The most distinctive residue of this site is a histidine, the one that normally holds the heme iron in a flavohemoprotein, the target here. All structures and changes in binding below are computed, and none has been measured.

Target: MLSNETRSIIKSTVPVLEDHGVTITSAFYKNLFEAHPELLNIFNHANQAQGRQQTALAKAVYAAAVHIDDLAEIMPAIIQIAHKHVSLGVKPEHYPIVGEHLLKAMKEVLGDAATDDIIDAWAEAYSVIADAFIDMEKNMYRKTAAQENGCAGKRLDVF

Starting binder: SAEEEALRRMRELMRKVEERVPSSVLEKILEMSDDAAIIAFFKFEHKFQPDASIFDDIGSYVFTVEEIVEKFREFLREILARRRAQ

Predicted complex (target, then binder):
Amino acid sequence: MLSNETRSIIKSTVPVLEDHGVTITSAFYKNLFEAHPELLNIFNHANQAQGRQQTALAKAVYAAAVHIDDLAEIMPAIIQIAHKHVSLGVKPEHYPIVGEHLLKAMKEVLGDAATDDIIDAWAEAYSVIADAFIDMEKNMYRKTAAQENGCAGKRLDVF
Amino acid sequence: SAEEEALRRMRELMRKVEERVPSSVLEKILEMSDDAAIIAFFKFEHKFQPDASIFDDIGSYVFTVEEIVEKFREFLREILARRRAQ
Repeated sequence: MLSNETRSIIKSTVPVLEDHGVTITSAFYKNLFEAHPELLNIFNHANQAQGRQQTALAKAVYAAAVHIDDLAEIMPAIIQIAHKHVSLGVKPEHYPIVGEHLLKAMKEVLGDAATDDIIDAWAEAYSVIADAFIDMEKNMYRKTAAQENGCAGKRLDVF
Repeated sequence: SAEEEALRRMRELMRKVEERVPSSVLEKILEMSDDAAIIAFFKFEHKFQPDASIFDDIGSYVFTVEEIVEKFREFLREILARRRAQ
């Protein structure tokens, strides 16, 4: 799916992600919630205060870069993350928003090191990965709604 | 170990589930597919352990989806058995 050139560029960013990943994801979350406060309903505020979300996302981005030639190597984790997204009500329209702010955070933190080639490669990789998540989550939503109570399927929310 | 800590967190979560969730909900979850059951588990996690990460570290997953669901169902059956014995 991704070209050899794109995958090579993604892999070249591994040392930078290792050194600056948490700085990038911290900028990402700060800017995301400033621009889209409605997304705070999906994310737990306590996780942001403790830094767990920033660290977890940085490690996920790092793992995507390391495994870009064969994402099947991390598919069990990807499937688990997709289920967690469904449990939180993540929707397809959230993915372009997240992608935009992730790329902006890369530019902000990396400055001149974030060349157009790097940003374009990550934009392409993000789009491919996001489409895979969207497809998996669409199927998971369909299955869950059917089991929770037919069309209305929301009884678990009574807590 | 990482496995022991994961089980400890899960037991803590399931104590909160036992305290707050009616039997009819637990019985419904036991009828669900693995996909629906894991989603129900994560919904309890978000509600009762708010420090859980939405973007888990891919390298830090201790249990697979299948393993989580198996353990979750075991806990649910134990809760229901305790309630029936009361």

That histidine is target His85. Mutations are always in the binder, and each mutant is built from and compared with the incumbent, the best design so far.

## Mutant 1

p.Glu45Gly removes a helix 3 salt bridge to target Lys84. In the following loop, p.Phe55His replaces a ring against target Phe43, Ala56 and Leu57, and p.Ile58Val shortens a side chain against target Ala60, Ala77 and Ile81. The set is predicted to be tolerated, without displacing the incumbent. Gly45 and Val58 make no lasting contact, but His55 hydrogen-bonds to target His85, perhaps compensating.

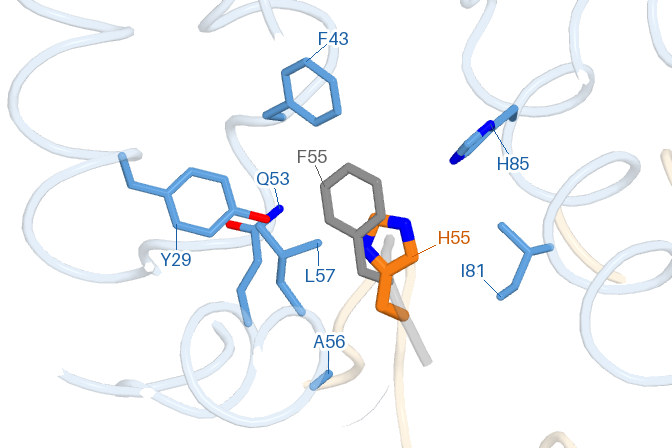
p.Phe55His near target Phe43, Ala56, Ile81 and His85, with the old side chain gray, the new one orange and target residues blue. Each close-up shows one of several predicted models, with close polar atoms joined by dashes; a bond that most other predictions lack is treated as absent in the text.

## Mutant 2

p.Ile39Leu and p.Lys43Phe alter helix 3, where Ile39 rests against target His83, Val86, Ser87 and Thr144, and Lys43 against target Ser87. Binding is predicted to weaken greatly. The mutant has no reliable modelled placement, so contacts cannot explain the loss or assign it to either mutation.

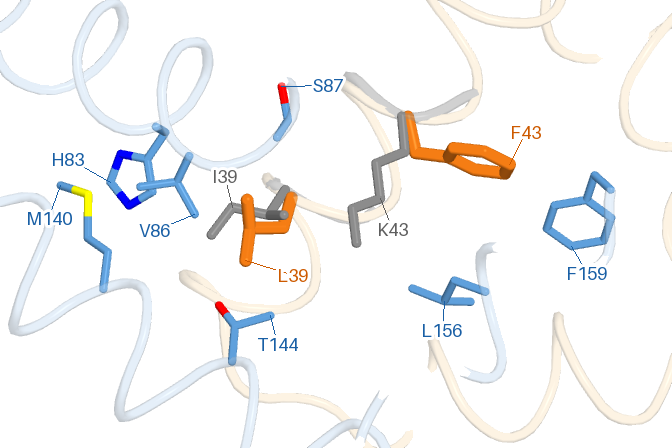
p.Ile39Leu and p.Lys43Phe, overlaid on the earlier pose, near target His83, Val86, Ser87 and Thr144.

## Mutant 3

p.Ile38Phe enlarges a helix 3 residue touching target His83. This is computed to be unfavorable. The ring also reaches target Gln80, but binder Phe42 loses its own contact there, suggesting that the extra bulk crowds a neighbor.

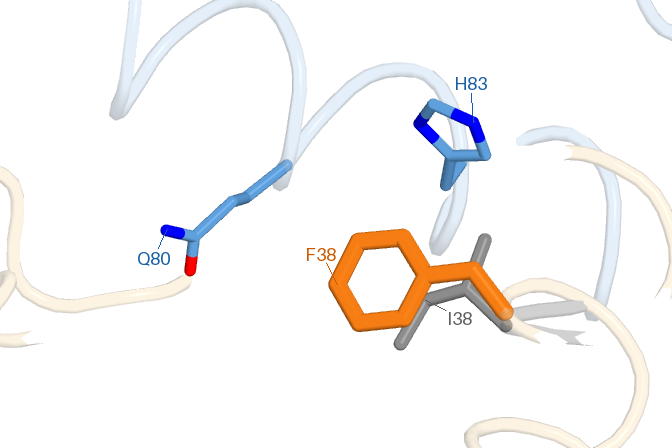
p.Ile38Phe beside target Gln80 and His83.

## Mutant 4

p.Ser33Asp changes a loop residue that only grazes target Gln147, and p.Ala36Val a helix 3 residue lying against that glutamine. The pair is predicted to be advantageous and becomes the incumbent. Asp33 hydrogen-bonds to target Gln147, while Val36 extends to target Lys143 and Thr144. Either the polar anchoring or the fuller packing could be responsible.

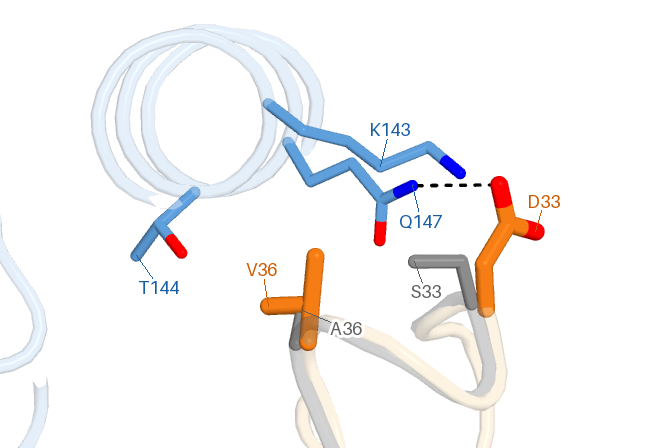
p.Ser33Asp and p.Ala36Val with target Lys143, Thr144 and Gln147.

## Mutant 5

p.Asp35Ile removes a helix 3 salt bridge to target Lys143, and p.Asp57Tyr a loop salt bridge to target Lys84. The result is computed to be strongly unfavorable. Ile35 meets target Met140 and Lys143, and Tyr57 meets target Ile81, but nonpolar contact probably cannot repay the lost charge pairing.

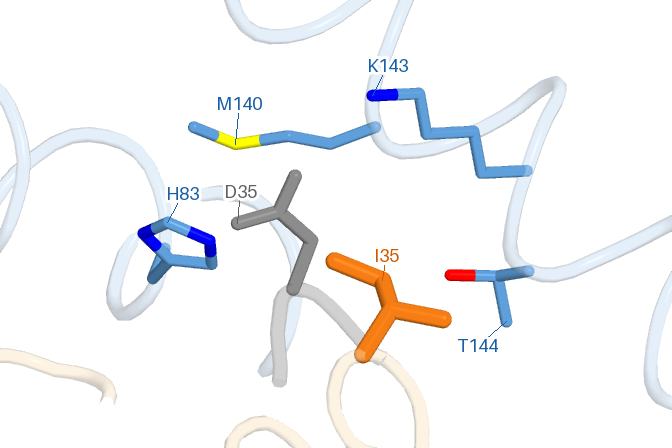
p.Asp35Ile among target His83, Met140, Lys143 and Thr144.

## Mutant 6

p.Phe55Val shrinks the loop residue now lying against target Ala56, Leu57 and Ala60. It is predicted to strengthen binding and is carried forward. Val55 sits against target Phe43, Gln53 and Leu88, with a backbone hydrogen bond to that glutamine, while binder Asp56 gains a hydrogen bond to target His85. The smaller side chain seems to let the loop reseat.

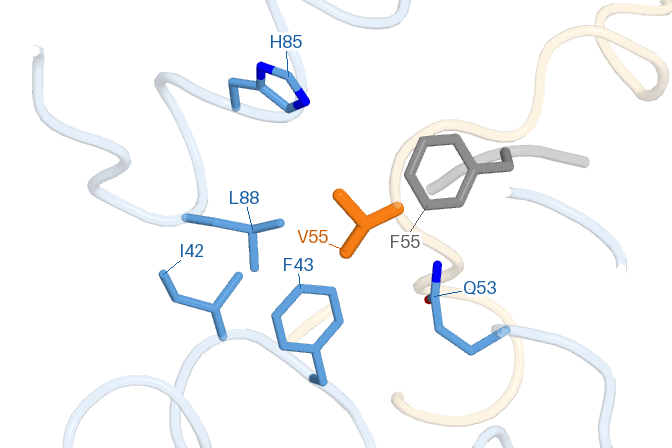
p.Phe55Val near target Phe43, Gln53, His85 and Leu88, with the old binder overlaid on the new pose.

## Mutant 7

p.Asp51Trp replaces a loop residue that just brushes target Asn44, Asn47 and Arg52. The swap is predicted to be damaging. Trp51 makes a backbone hydrogen bond to target Arg52, but binder Ile54 loses contact with that arginine. A large indole may be a poor match for this polar edge.

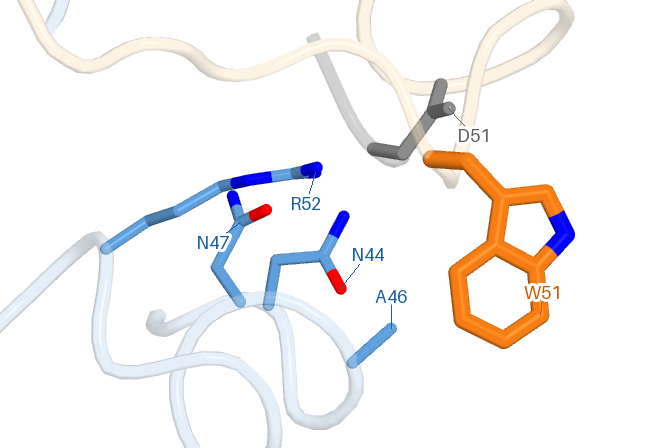
p.Asp51Trp near target Asn44, Asn47 and Arg52.

## Mutant 8

p.Val36Asp puts a charge where valine meets target Lys143, Thr144 and Gln147, p.Asp51Gly strips the lightly engaged loop aspartate, and p.Val55Phe restores the ring where valine meets target Phe43, Gln53 and Leu88. Predicted binding falls sharply. Asp36 keeps only a hydrogen bond to target Gln147, Gly51 bonds through the backbone to target Asn47, and Phe55 returns to target Ala56 and Leu57. Undoing mutant 6 probably contributes, though the shares cannot be separated.

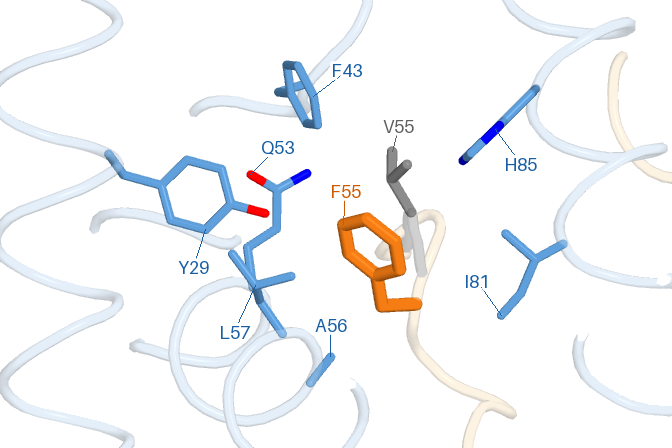
p.Val55Phe among target Phe43, Gln53, Ala56, Leu57 and Ile81.

## Mutant 9

p.Asp57Asn neutralizes a loop residue touching target Ala56. p.Ile58Leu reshapes one now nestled among target Lys59, Ala60, Ala63, Ile74, Ala77 and Ile81, and p.Ile68Trp enlarges a helix 4 residue skimming target Gln80. Together they are computed to be unfavorable. Asn57 and Trp68 hardly reach the target, and Leu58 loses its hold. That loss is a plausible cause, although Val58 also let go in the tolerated mutant 1, before the loop reseated.

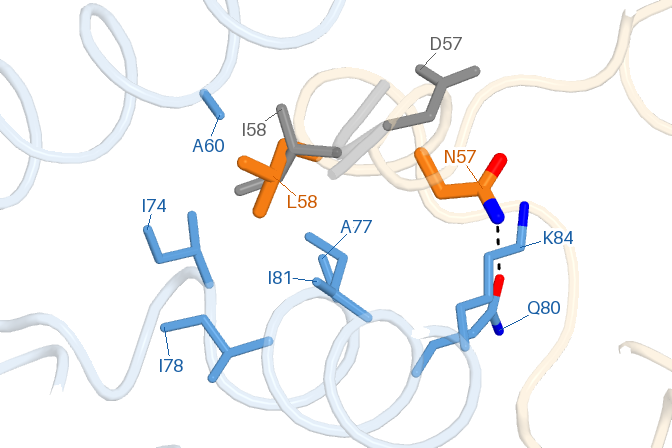
p.Asp57Asn and p.Ile58Leu near target Ala60, Ile74, Ala77, Ile81 and Lys84.

## Mutant 10

p.Asp35Leu removes the salt bridge to target Lys143. In the loop, p.Asp56Tyr replaces the partner of target Leu57 and His85, and p.Tyr61Val a ring against target Ala77 and Gln80. The combination is predicted to weaken binding. Tyr56 keeps the hydrogen bond and packs more widely, but Val61 loses target Gln80, and neither Leu35 nor binder Asp33 pairs with target Lys143. As in mutant 5, leaving that lysine without an acid may be costly.

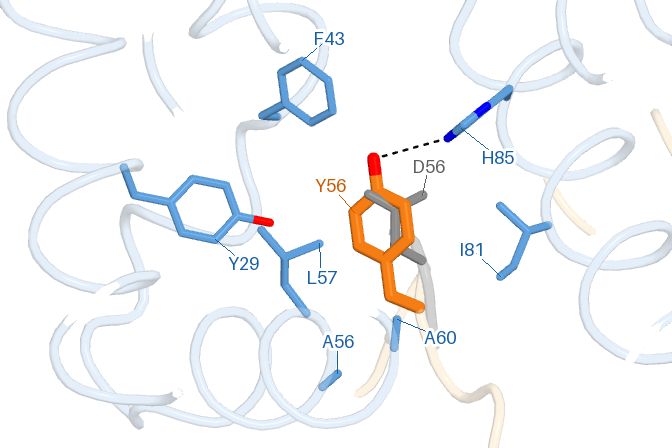
p.Asp56Tyr among target Ala56, Leu57, Ile81 and His85.

## Mutant 11

p.Val36Ala reverts the residue against target Lys143, Thr144 and Gln147. It is computed to be neutral, so Val36 stays. Alanine still touches the threonine and glutamine, and the tie suggests that Asp33 supplied most of mutant 4's gain.

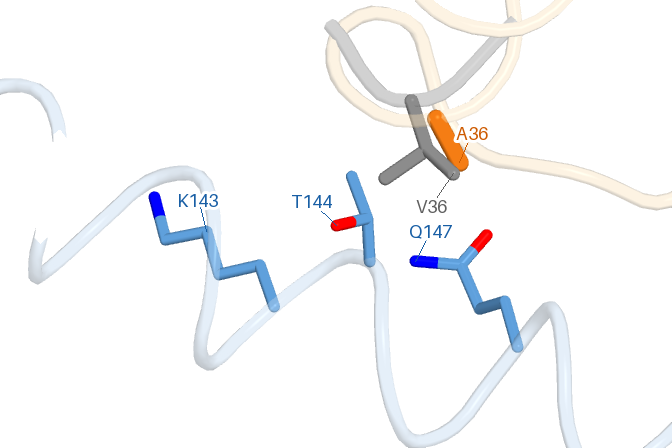
p.Val36Ala with target Lys143, Thr144 and Gln147.

## Mutant 12

p.Asp35Glu lengthens the acid paired with target Lys143. Predicted binding is essentially unchanged, and the incumbent stands. Glu35 keeps the salt bridge, so charge appears to matter more than length here.

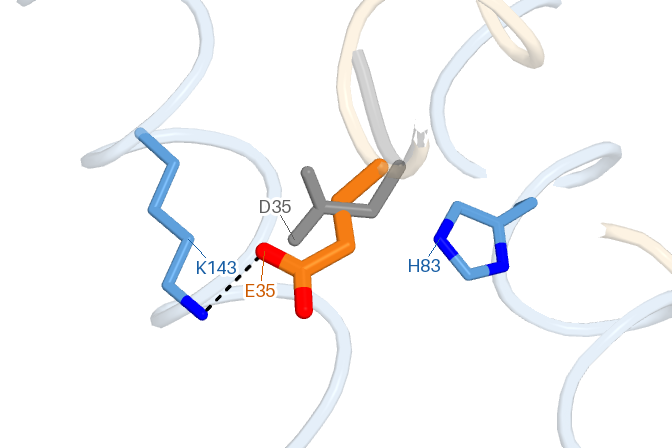
p.Asp35Glu near target His83 and Lys143.

## Mutant 13

p.Phe44Tyr adds a hydroxyl to a helix 3 ring in marginal contact with target Val158. It is predicted to be tolerated, with no advantage, and is not kept. Tyr44 leans on target Phe159, but contact with this terminal residue apparently adds little.

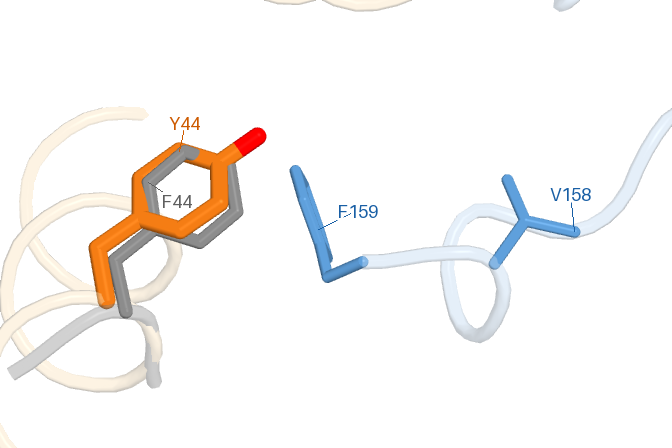
p.Phe44Tyr beside target Val158 and Phe159.

## Mutant 14

p.Val36Ile enlarges the side chain against target Lys143, Thr144 and Gln147. The computed effect is negligible, and Val36 remains. Isoleucine touches the same residues, so this spot seems indifferent to size from alanine to isoleucine.

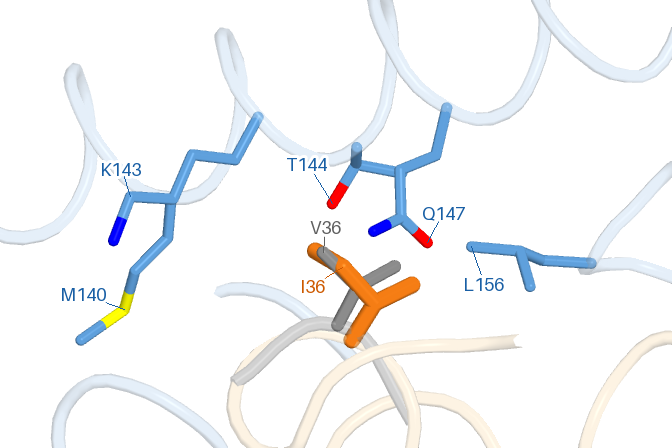
p.Val36Ile near target Lys143, Thr144, Gln147 and Leu156.

## Mutant 15

p.Lys28Arg changes a helix 2 residue with no lasting target contact. In helix 3, p.Lys43Arg replaces a lysine that touches target Ser87 and Phe159 and pairs with Glu148, and p.His46Asn a histidine against target Lys84, Ser87 and Leu88, hydrogen-bonded to the serine.

The trio is computed to be favorable and becomes the incumbent. Arg28 hydrogen-bonds to the backbone of target Glu148 and Cys151, and Arg43 preserves the lysine's contacts. Asn46 hydrogen-bonds to target Lys84 and to both the side chain and backbone of target Ser87. The added hydrogen bonds probably help, but no mutation is isolated.

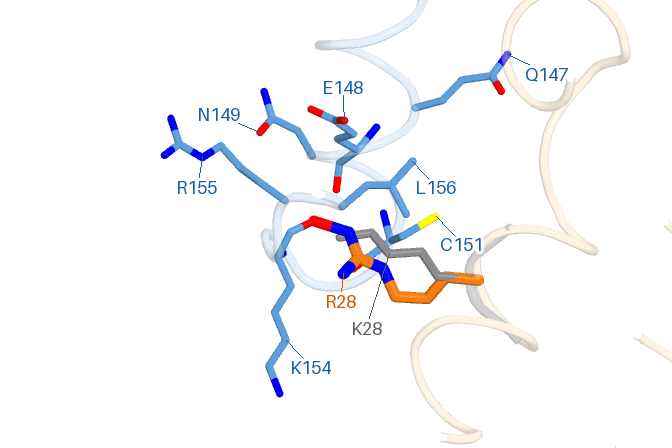
p.Lys28Arg near target Glu148, Cys151 and Lys154.

## Mutant 16

p.Glu45Asp shortens the helix 3 acid paired with target Lys84. This is predicted to be severely damaging. Asp45 scarcely reaches the lysine, and binder Ile54 and Val55 lose contacts too. Since mutant 1 tolerated Gly45 alongside other changes, the missing bridge may not be the whole explanation. Its importance may depend on the reseated loop and Asn46.

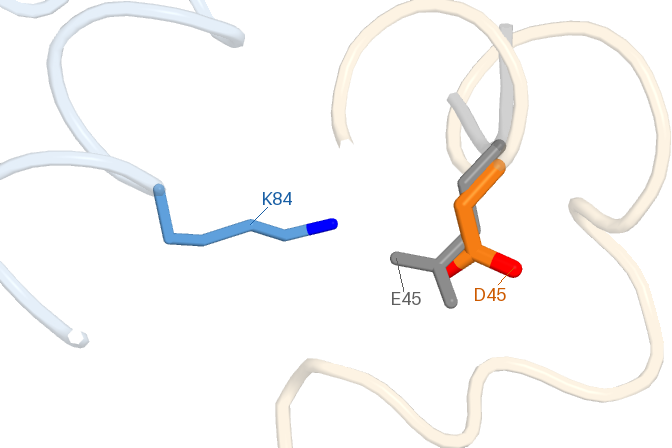
p.Glu45Asp beside target Lys84.

## What the target wants

The best design is mutant 15, which carries p.Lys28Arg, p.Ser33Asp, p.Ala36Val, p.Lys43Arg, p.His46Asn and p.Phe55Val. It is predicted to bind far better than the start, with a confidently modelled interface.

Final binder: SAEEEALRRMRELMRKVEERVPSSVLERILEMDDDVAIIAFFRFENKFQPDASIVDDIGSYVFTVEEIVEKFREFLREILARRRAQ

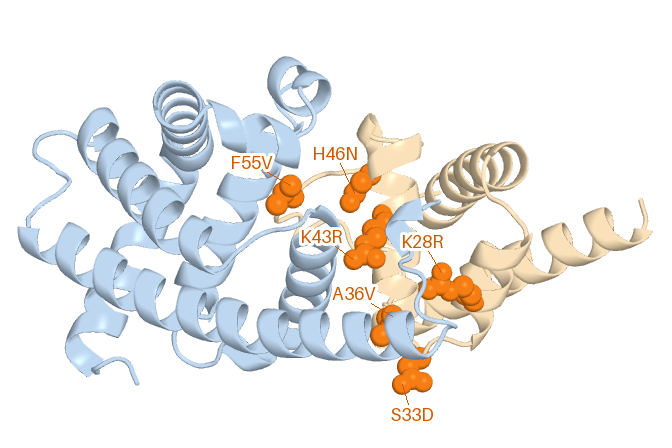
The final complex, with the target pale blue, the binder pale orange and side chains that differ from the start as orange spheres.

The predictions favor a binder whose helix 3 lays Ile38, Ile39 and Phe42 around target His83, with polar anchors on either side. Target Lys143 and Gln147 suit Asp33 and an acid of either length at binder position 35, while position 36 accepts alanine, valine or isoleucine. Target Lys84 suits the full reach of Glu45. Arg28, Arg43 and Asn46 are favored as a set, supplying hydrogen bonds and a salt bridge to target Glu148.

In the binder's loop, the predictions favor compact valine over phenylalanine at 55, and the final model has Asp56 at target His85 and Ile58 in the largely nonpolar patch around target Ala60 and Ile81. They argue against large aromatics at binder positions 38 and 51 and against shortening Glu45. Less certainly, because these came in combinations, they disfavor hydrophobic residues at 35, aspartate at 36, leucine at 58, and Leu39 together with Phe43.